The target was the bacterial RNA-binding protein KhpA.

Target sequence: MKELVEYIAKHIVTKPEEIRIVENQIGDKEVLLELYVADEDLGRIIGKKGKIAKNIRNILRAISLRKGIEYNLKIMETN

Starting antibody Fv, numbered sequentially along its heavy (H:) and light (L:) chains: VH: EVQLQESGPSLVKPSQTLSLTCSVTGDSITNARWNWIRKFPGNKLEYMGYINIVGSTEYSPSLKSRISITRDTSKNQHYLQLNSVTSEDTATYYCASINYGGPLILDYWGQGTTLTVSS VL: DIVMTQSHKFMSTSVGHRVSITCKASQDNIRHVAWYQQKPGQSPKLLIYWRHHRHTGVPDRFTGSGSGTDFTLTISNVQSEDLADYFCQQDQQFPDTFGGGTKLEIK

The two are predicted to dock like this:
């Protein structure tokens, strides 16, 4: 899952070299994906009215429902 | 836009089980995780727990032995149960959800339902 | 659990003035701090997330600031409709935790 999110994010941001994803197992049915991007790219990842973030999460939701494991995407502020 | 409404009894006796319903409109409950928060007399807020899109739960450690969150996807409802209540469980109970187009912070709240634990 | 402390339960101000509401975390390096407004008879409403980002539709007279353990919600040019309880919240470590709230009164 983190490779899919990384691939999508690299094609949206202006500083793809600053992308970092940390994968955390929260429970046996939940994985937290923490996406770090450059501060100037936070708006690009979220998108107008949150549409980009919502679309990425919709893809993850479809995968989550099929696999029975929630993949939760959290966008992380870096400073 | 998603809307949430809490319902249930306003009074429960000590040692009984508190049971509340959150009815959701404007979205399917399989599209989001669903949270319960309560506000005590004196204005303190406490996060209680959530049920995720696949039906798995996470609970605050202070409540873990007494709490259950469940859902019925055919009714588009989720439920809070709290066992063995005392007067310390008197509170206004909210169900809440996150806005998935942003920072994953609680953005949609029900009106709240006040529940008193009293003999 | 991370404890969020709002040291002032009550604050009073006048229309047009500036007020700052403070919040302290029991743990350093907290970055995911939100502020909520709860008007009488209403549910909480998100004002600020990630310490200083305004939520959609929130007036620019609401600003968030702080780092480490100390966080501030500042309301400039206070309006009569700002009469509410204000809560800080962290969502960096489960479970989410809230401050005890600050009631703002407008003279």
């Amino acid at each position: 899952m983190k490779e899919l999110v990384e691939y999508i994010a690299k094609h949206i941001v202006t500083k793809p070299e600053e992308i970092r994803i940390v994968e955390n197992q929260i429970g046996d049915k939940e994985v937290l994906l923490e996406l770090y991007v450059a501060d100037e790219d936070l708006g690009r990842i979220i998108g107008k009215k949150g549409k980009i973030a919502k679309n990425i999460r919709n893809i993850l939701r479809a995968i989550s429902l099929r696999k029975g494991i929630e993949y939760n995407l959290k966008i992380m502020e870096t400073n | 836009e998603v809307q949430l409404q809490e319902s249930g009894p306003s009074l429960v006796k000590p040692s009984q089980t508190l049971s509340l319903t959150c009815s959701v409109t404007g979205d399917s409950i399989t599209n989001a995780r669903w949270n319960w928060i309560r506000k005590f007399p004196g204005n303190k807020l406490e996060y209680m727990g959530y049920i995720n899109i696949v039906g798995s739960t996470e609970y605050s450690p202070s409540l873990k032995s007494r709490i259950s969150i469940t859902r019925d996807t055919s009714k588009n409802q989720h439920y809070l149960q709290l066992n063995s209540v005392t007067s310390e469980d008197t509170a206004t109970y909210y169900c809440a959800s996150i806005n998935y187009g942003g920072p994953l912070i609680l953005d949609y709240w029900g009106q709240g339902t006040t529940l008193t634990v009293s003999s | 659990d991370i404890v969020m402390t709002q040291s002032h339960k009550f604050m009073s101000t006048s229309v047009g003035h500036r007020v700052s509401i403070t919040c302290k975390a029991s743990q350093d390096n907290i970055r995911h701090v939100a502020w909520y407004q709860q008007k009488p008879g209403q549910s909480p409403k998100l004002l600020i997330y990630w310490r200083h980002h305004r939520h959609t539709g929130v007036p620019d007279r609401f600003t968030g600031s702080g780092s480490g353990t100390d966080f501030t919600l500042t309301i400039s040019n206070v309006q009569s409709e700002d009469l509410a309880d204000y809560f800080c919240q962290q969502d960096q470590q489960f479970p989410d935790t809230f401050g005890g709230g600050t009631k703002l009164e407008i003279k």

All structures and binding outcomes here were computed, not measured.

## Trial 1

The first substitutions were H:Ile53Val/H:Leu104Gly/L:Arg51Lys. H:Ile53 had lain against the target's Arg61, Ser64, Leu65 and Glu70, H:Leu104 against Arg57 and Lys74, and L:Arg51 had formed a salt bridge with Glu77. Our model suggested that the set enhanced recognition of KhpA, and it became the running best.

H:Val53 retained the Glu70 contact and backbone hydrogen bond, while H:Gly104 only grazed Arg57. L:Lys51 hydrogen-bonded to the backbone of Asn79, L:Trp50 to that of Ile75, and H:Arg33 reached Asn72. Trimming bulk may have let the loops settle closer, though no single substitution could be credited.

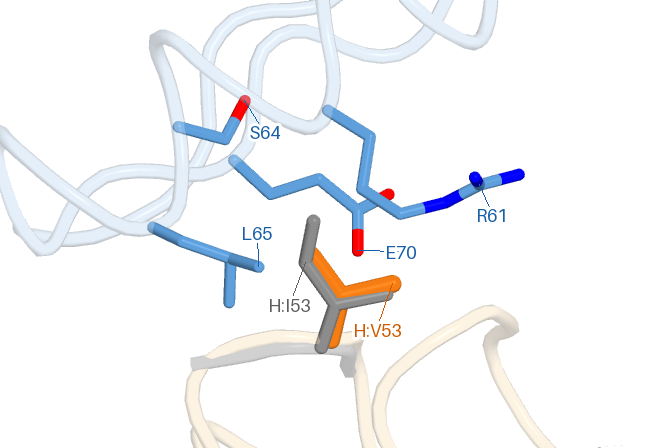
H:Ile53Val beside Arg61, Ser64, Leu65 and Glu70, with the old side chain gray, the new one orange and target residues blue. The close-ups each come from a single predicted structure, whose polar contacts are dashed; the text follows the consensus of the predictions, so the two can differ.

## Trial 2

In H:Arg33Pro/H:Ser56Arg/H:Gly101Ala, the original arginine had bridged to Glu30 and Glu70, the serine had touched Lys29, and the glycine had skimmed Ile46, Gly50, Ala53, Lys54 and Arg57. When this was tried, binding dropped sharply, per the model.

No reliable complex emerged. Proline cannot supply the positive charge that paired with the glutamates, a plausible but unisolated cause.

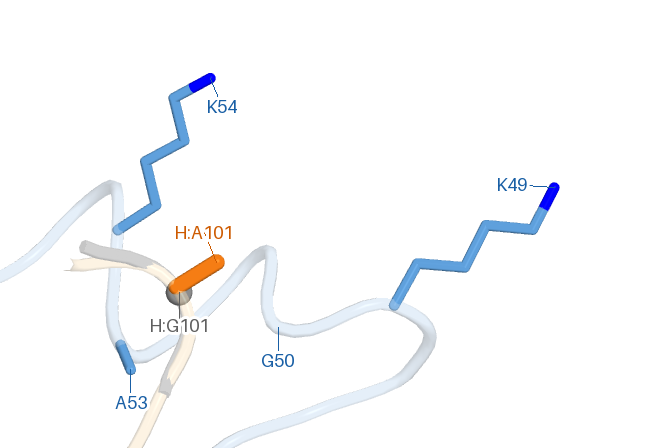
H:Gly101Ala near Lys49, Gly50, Ala53 and Lys54.

## Trial 3

H:Glu58Ser/H:Gly101Tyr replaced a glutamate resting on Ile26 and the CDR-H3 glycine near Gly50. The binder bearing them was predicted to underperform the running best by a wide margin.

H:Ser58 gave up Ile26, and H:Tyr101 pressed against Gly50 and Lys54. Both light-chain hydrogen bonds gained in trial 1 disappeared, suggesting that the ring displaced the binder.

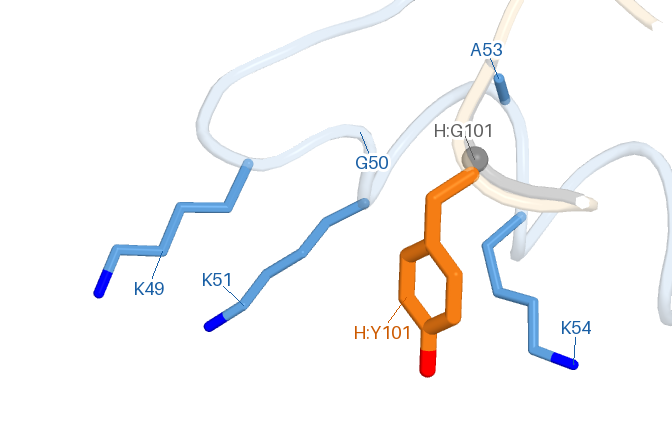
H:Gly101Tyr near Gly50, Lys51, Ala53 and Lys54.

## Trial 4

H:Tyr50Met/H:Val54Ile/H:Ser56Tyr reworked CDR-H2, where the tyrosine had hydrogen-bonded to Glu30, the valine had nestled against Leu65, Gly68 and Ile69, and the serine had met Lys29. Set against the running best, this variant was a much weaker predicted binder.

Methionine, lacking a hydroxyl, lost the Glu30 bond. H:Ile54 added Ser64 and Glu70, and H:Tyr56 stayed on Lys29, but H:Asn52 traded its bond to the Lys29 backbone for one to Glu70. The loop had probably shifted.

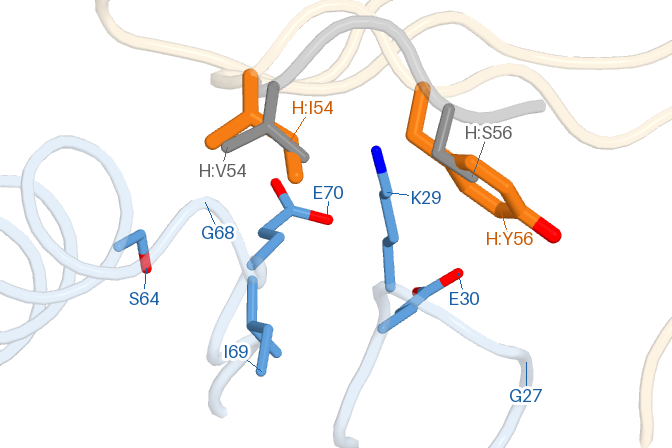
H:Val54Ile and H:Ser56Tyr near Lys29, Ser64, Gly68, Ile69 and Glu70.

## Trial 5

H:Val53Phe/L:His32Tyr put larger rings in place of the valine on Glu70 and a CDR-L1 histidine lying against Lys74 and Met76. The prediction flagged a large affinity loss.

H:Phe53 reached Arg61 and Ser64, while L:Tyr32 bonded to Glu34 but left Lys74. H:Arg33, H:Asn52 and H:Glu58 all lost contacts, so the added bulk may have disturbed the heavy chain's seating.

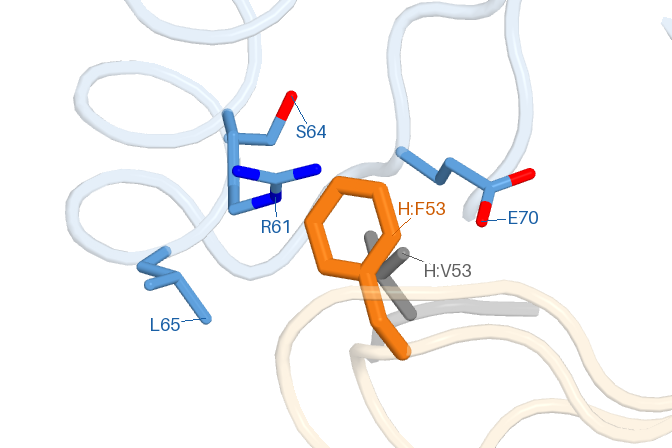
H:Val53Phe near Arg61, Ser64, Leu65 and Glu70.

## Trial 6

Next came H:Thr30Ala/H:Ser56Arg/H:Glu58Gln. The threonine had brushed Arg61 and Leu65, the serine had touched Lys29, and the glutamate Ile26. Our model suggested that the combination hindered recognition.

H:Arg56 gained a salt bridge to Asp28, but H:Gln58 slipped back from Ile26, H:Ala30 only brushed Leu65, and H:Val54 lost its hold on that leucine. The new charge pair apparently did not repay the lost nonpolar contact.

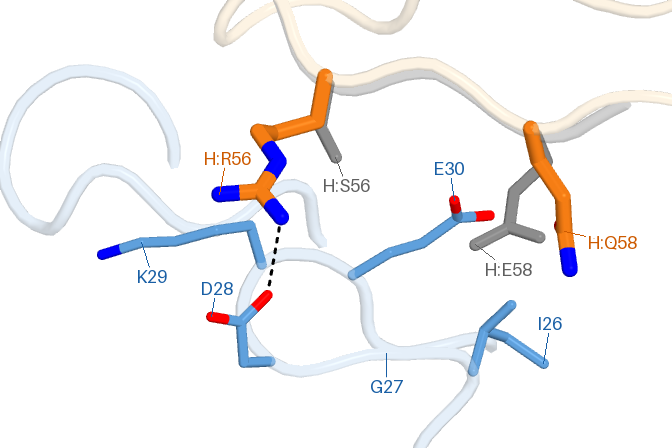
H:Glu58Gln and H:Ser56Arg near Ile26, Asp28, Lys29 and Glu30.

## Trial 7

In H:Thr30Asp/H:Pro103Thr/L:Trp50Leu, the threonine had been marginal, and the proline had lightly touched Ile46, Arg57, Lys74 and Ile75. The tryptophan had covered Leu42, Ile46 and Ile75 and bonded to the Ile75 backbone. With these tried, modelled binding fell.

H:Asp30 merely skirted Arg61, H:Thr103 made no lasting contact, and L:Leu50 held only Ile46. Leucine was probably too small for this hydrophobic patch, and it lacks the indole NH for hydrogen bonding.

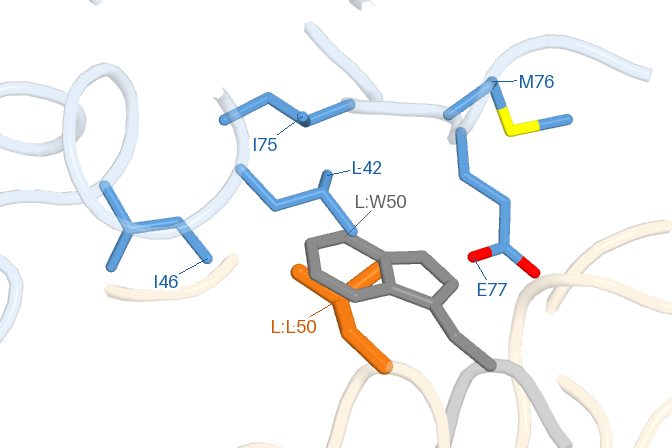
L:Trp50Leu near Leu42, Ile46 and Ile75.

## Trial 8

H:Asn31Phe/H:Val54Gln/H:Tyr100Trp changed the valine beside Leu65 and residues that had lain against, and bonded through their backbones to, Arg61 (H:Asn31) and Arg57 (H:Tyr100). In the model, this binder fell far short of the running best.

H:Trp100 kept Arg57 and added Lys54 and a hydrogen bond to Asn58. However, H:Phe31 lost the Arg61 bond, polar H:Gln54 left Leu65 and Ile69 for Glu70, and H:Arg33 lost its Glu70 salt bridge. Those losses likely outweighed the gains.

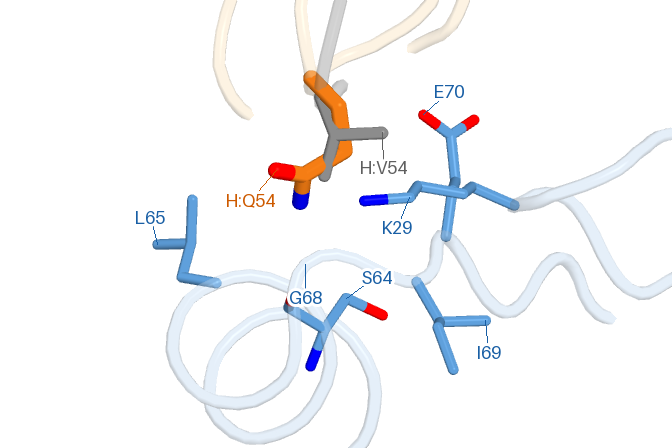
H:Val54Gln near Leu65, Gly68, Ile69 and Glu70.

## Trial 9

H:Val54Trp/L:Lys51Ser enlarged the valine against Leu65, Gly68 and Ile69 and shortened the lysine bonded to the Asn79 backbone. The variant was computed to bind far more weakly than the running best.

L:Ser51 had no persistent partner. H:Trp54 spread onto Ser64 and Glu70 but left Ile69, and H:Asn52 switched partners as in trial 4, hinting that larger hydrophobic residues here pushed CDR-H2 out of place.

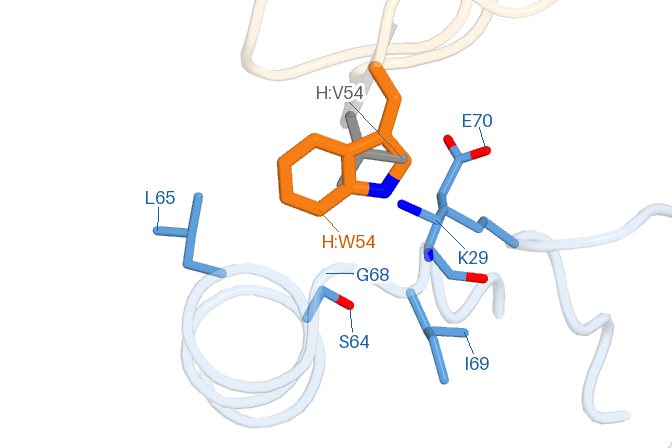
H:Val54Trp near Ser64, Leu65, Gly68, Ile69 and Glu70.

## Trial 10

H:Asn31Ile/H:Gly101Leu/L:His53Asn altered the asparagine on Arg61, the glycine near Gly50, and a CDR-L2 histidine that had bonded to Asp39 and touched Leu42. The model flagged a steep loss of affinity.

H:Ile31 stayed on Arg61 without the hydrogen bond, and L:Asn53 lost both of the histidine's partners. H:Leu101 met Gly50 and Lys54 while neighbouring H:Tyr100 stopped lying against Arg57, consistent with crowding in CDR-H3.

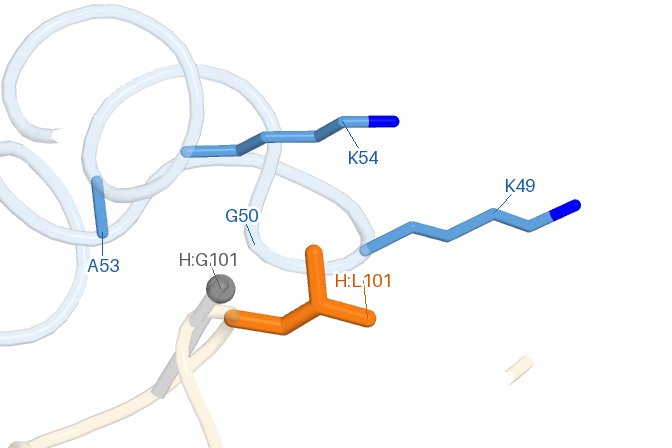
H:Gly101Leu near Lys49, Gly50, Ala53 and Lys54.

## Trial 11

H:Val53Phe/H:Gly101Phe placed aromatic rings where valine had touched Glu70 and glycine had skimmed the helix carrying Ala53 and Lys54. Our model suggested that the pair severely hindered recognition.

The complex could not be placed with confidence, leaving no contacts to interpret. Crowding at both sites would fit the earlier trials.

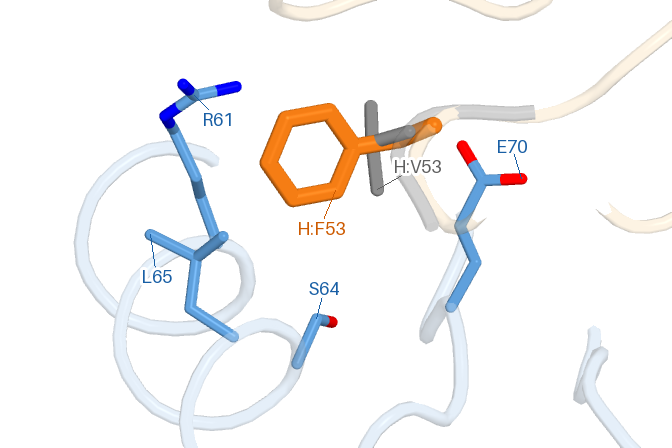
H:Val53Phe beside Arg61, Ser64, Leu65 and Glu70.

## Trial 12

H:Thr30Ser/H:Gly101Ser changed residues with only glancing contacts, the threonine near Arg61 and Leu65 and the glycine near Gly50. Binding dropped when they were tried, per the model.

H:Ser30 grazed Leu65, H:Ser101 rested against Gly50, and H:Val54 lost Leu65. The contacts explained little, though even serine may have been too large at H:101, or the loop may have needed glycine's backbone freedom.

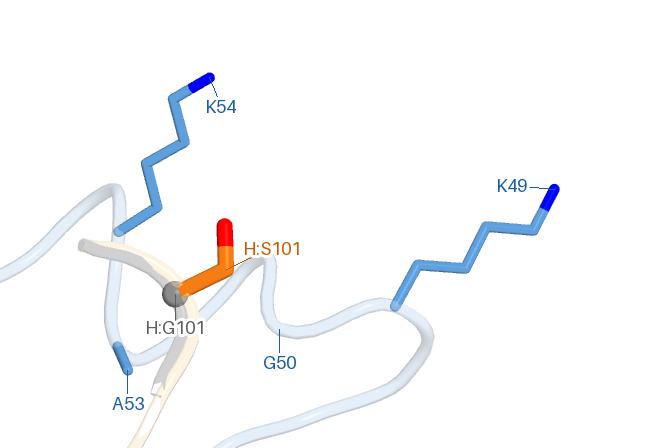
H:Gly101Ser near Lys49, Gly50, Ala53 and Lys54.

## Trial 13

In H:Pro103Thr/H:Gly104Phe/L:Arg31Tyr, the proline and glycine had been loosely near Arg57, and the arginine had touched the terminal Asn79. The resulting binder was predicted to greatly underperform the running best.

H:Thr103 remained marginal, H:Phe104 met Asn72 and Lys74, and L:Tyr31 lay along Glu77, Thr78 and Asn79. H:Arg33 lost Asn72 and L:Trp50 its Ile75 bond, so refilling the space opened in trial 1 may have displaced better interactions.

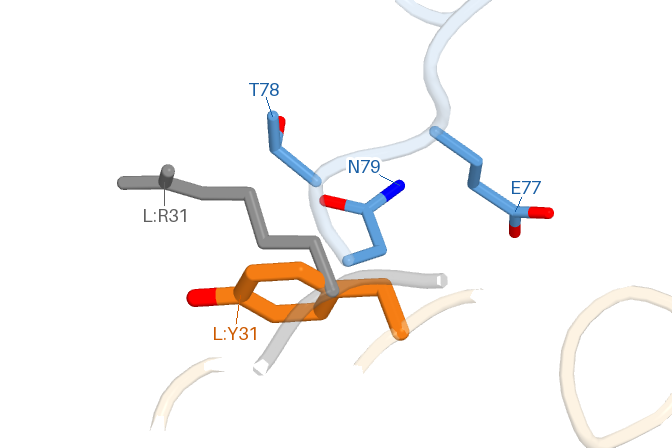
L:Arg31Tyr near Glu77, Thr78 and Asn79.

## Trial 14

H:Asn31Asp/H:Gly101Met put a negative charge where asparagine had held Arg61, and a flexible side chain where glycine had faced Gly50. Against the running best, this was a much poorer binder in the prediction.

H:Asp31 exchanged the backbone hydrogen bond for a salt bridge to Arg61. H:Met101 contacted Gly50 and Lys54, and the light-chain bonds to Ile75 and Asn79 vanished as with tyrosine, again suggesting too little room.

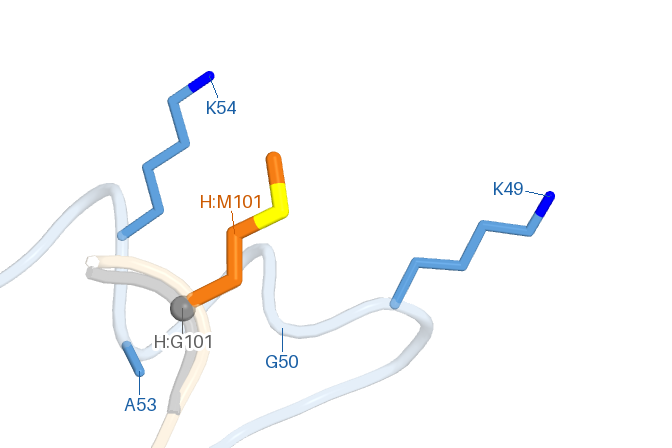
H:Gly101Met near Lys49, Gly50, Ala53 and Lys54.

## Trial 15

H:Pro103Thr/L:Trp50Phe replaced the lightly engaged proline and the tryptophan spanning Leu42, Ile46 and Ile75. A large predicted affinity loss was flagged.

H:Thr103 found no stable contact. L:Phe50 kept both isoleucines but lost Leu42 and the backbone hydrogen bond. Both features of the indole probably mattered, although losing proline's rigidity could have contributed here and in trial 7.

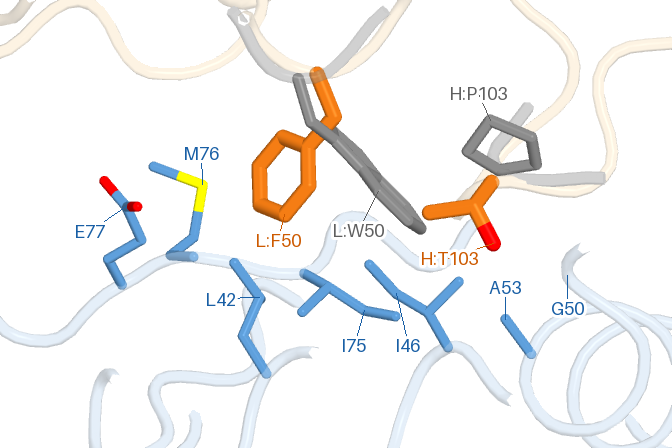
L:Trp50Phe and H:Pro103Thr near Leu42, Ile46, Ala53 and Ile75, with the old binder laid onto the new pose.

## Trial 16

L:His32Arg/L:His53Arg replaced the histidine against Lys74 and Met76 and the one engaging Asp39 and Leu42. Our model suggested that the pair enhanced recognition, and it became the running best.

L:Arg53 kept Leu42 and gripped Asp39 through a salt bridge and a bond to its backbone. L:Arg32 kept its partners and bonded to the Ile75 backbone, despite the like charge of Lys74. L:Arg31 and L:Gln92 gained hydrogen bonds along the same strand, while L:Trp50 and L:Lys51 lost theirs to Ile75 and Asn79. Arginine's reach and hydrogen-bond donors probably suited the acidic site and exposed backbone, though neither substitution was tested alone.

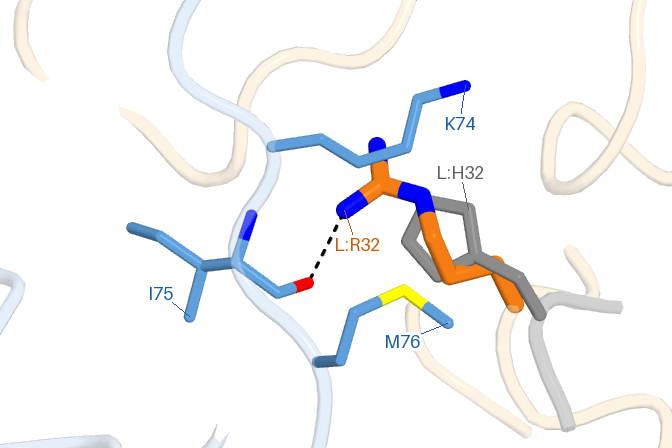
L:His32Arg beside Lys74, Ile75 and Met76.

## The best design

The best design carried H:Ile53Val/H:Leu104Gly/L:His32Arg/L:Arg51Lys/L:His53Arg and was predicted to bind far better than the start, with a confidently modelled interface.

Final sequence: VH: EVQLQESGPSLVKPSQTLSLTCSVTGDSITNARWNWIRKFPGNKLEYMGYINVVGSTEYSPSLKSRISITRDTSKNQHYLQLNSVTSEDTATYYCASINYGGPGILDYWGQGTTLTVSS VL: DIVMTQSHKFMSTSVGHRVSITCKASQDNIRRVAWYQQKPGQSPKLLIYWKHRRHTGVPDRFTGSGSGTDFTLTISNVQSEDLADYFCQQDQQFPDTFGGGTKLEIK

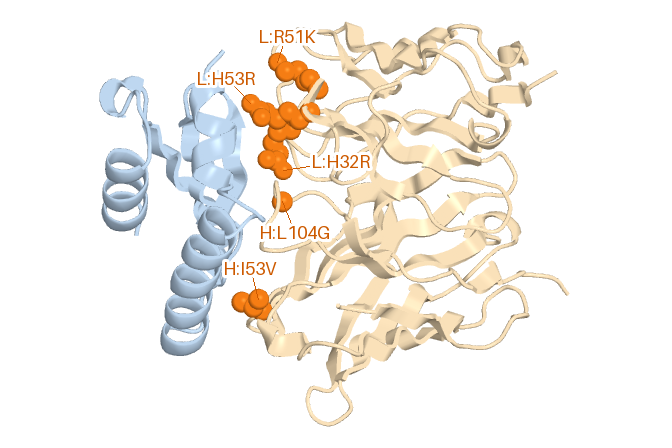
The final complex, with KhpA pale blue, the binder pale orange and side chains differing from the start as orange spheres.

## What the predictions favored

The predictions favored positive charges opposite KhpA's acidic residues: H:Arg33 at Glu30 and Glu70, L:Arg53 at Asp39, and L:Lys51 at Glu77. H:Tyr50 added a hydrogen bond to Glu30, and L:Arg32 a long donor reaching the Ile75 backbone. The target's Arg57 and Arg61 were held by backbone hydrogen bonds from H:Tyr100, H:Gly102 and H:Asn31.

The hydrophobic sites called for different sizes: broad L:Trp50 over Leu42, Ile46 and Ile75, but compact H:Val54 against Leu65 and Ile69. Small residues also suited H:53 and H:104, and every variant that replaced H:Gly101 fared worse.

Since substitutions always came in groups, these preferences remained inferences. They argued against adding bulk to CDR-H2 or CDR-H3, replacing H:Pro103 with threonine, shrinking L:Trp50, or buying new contacts at the expense of established ones.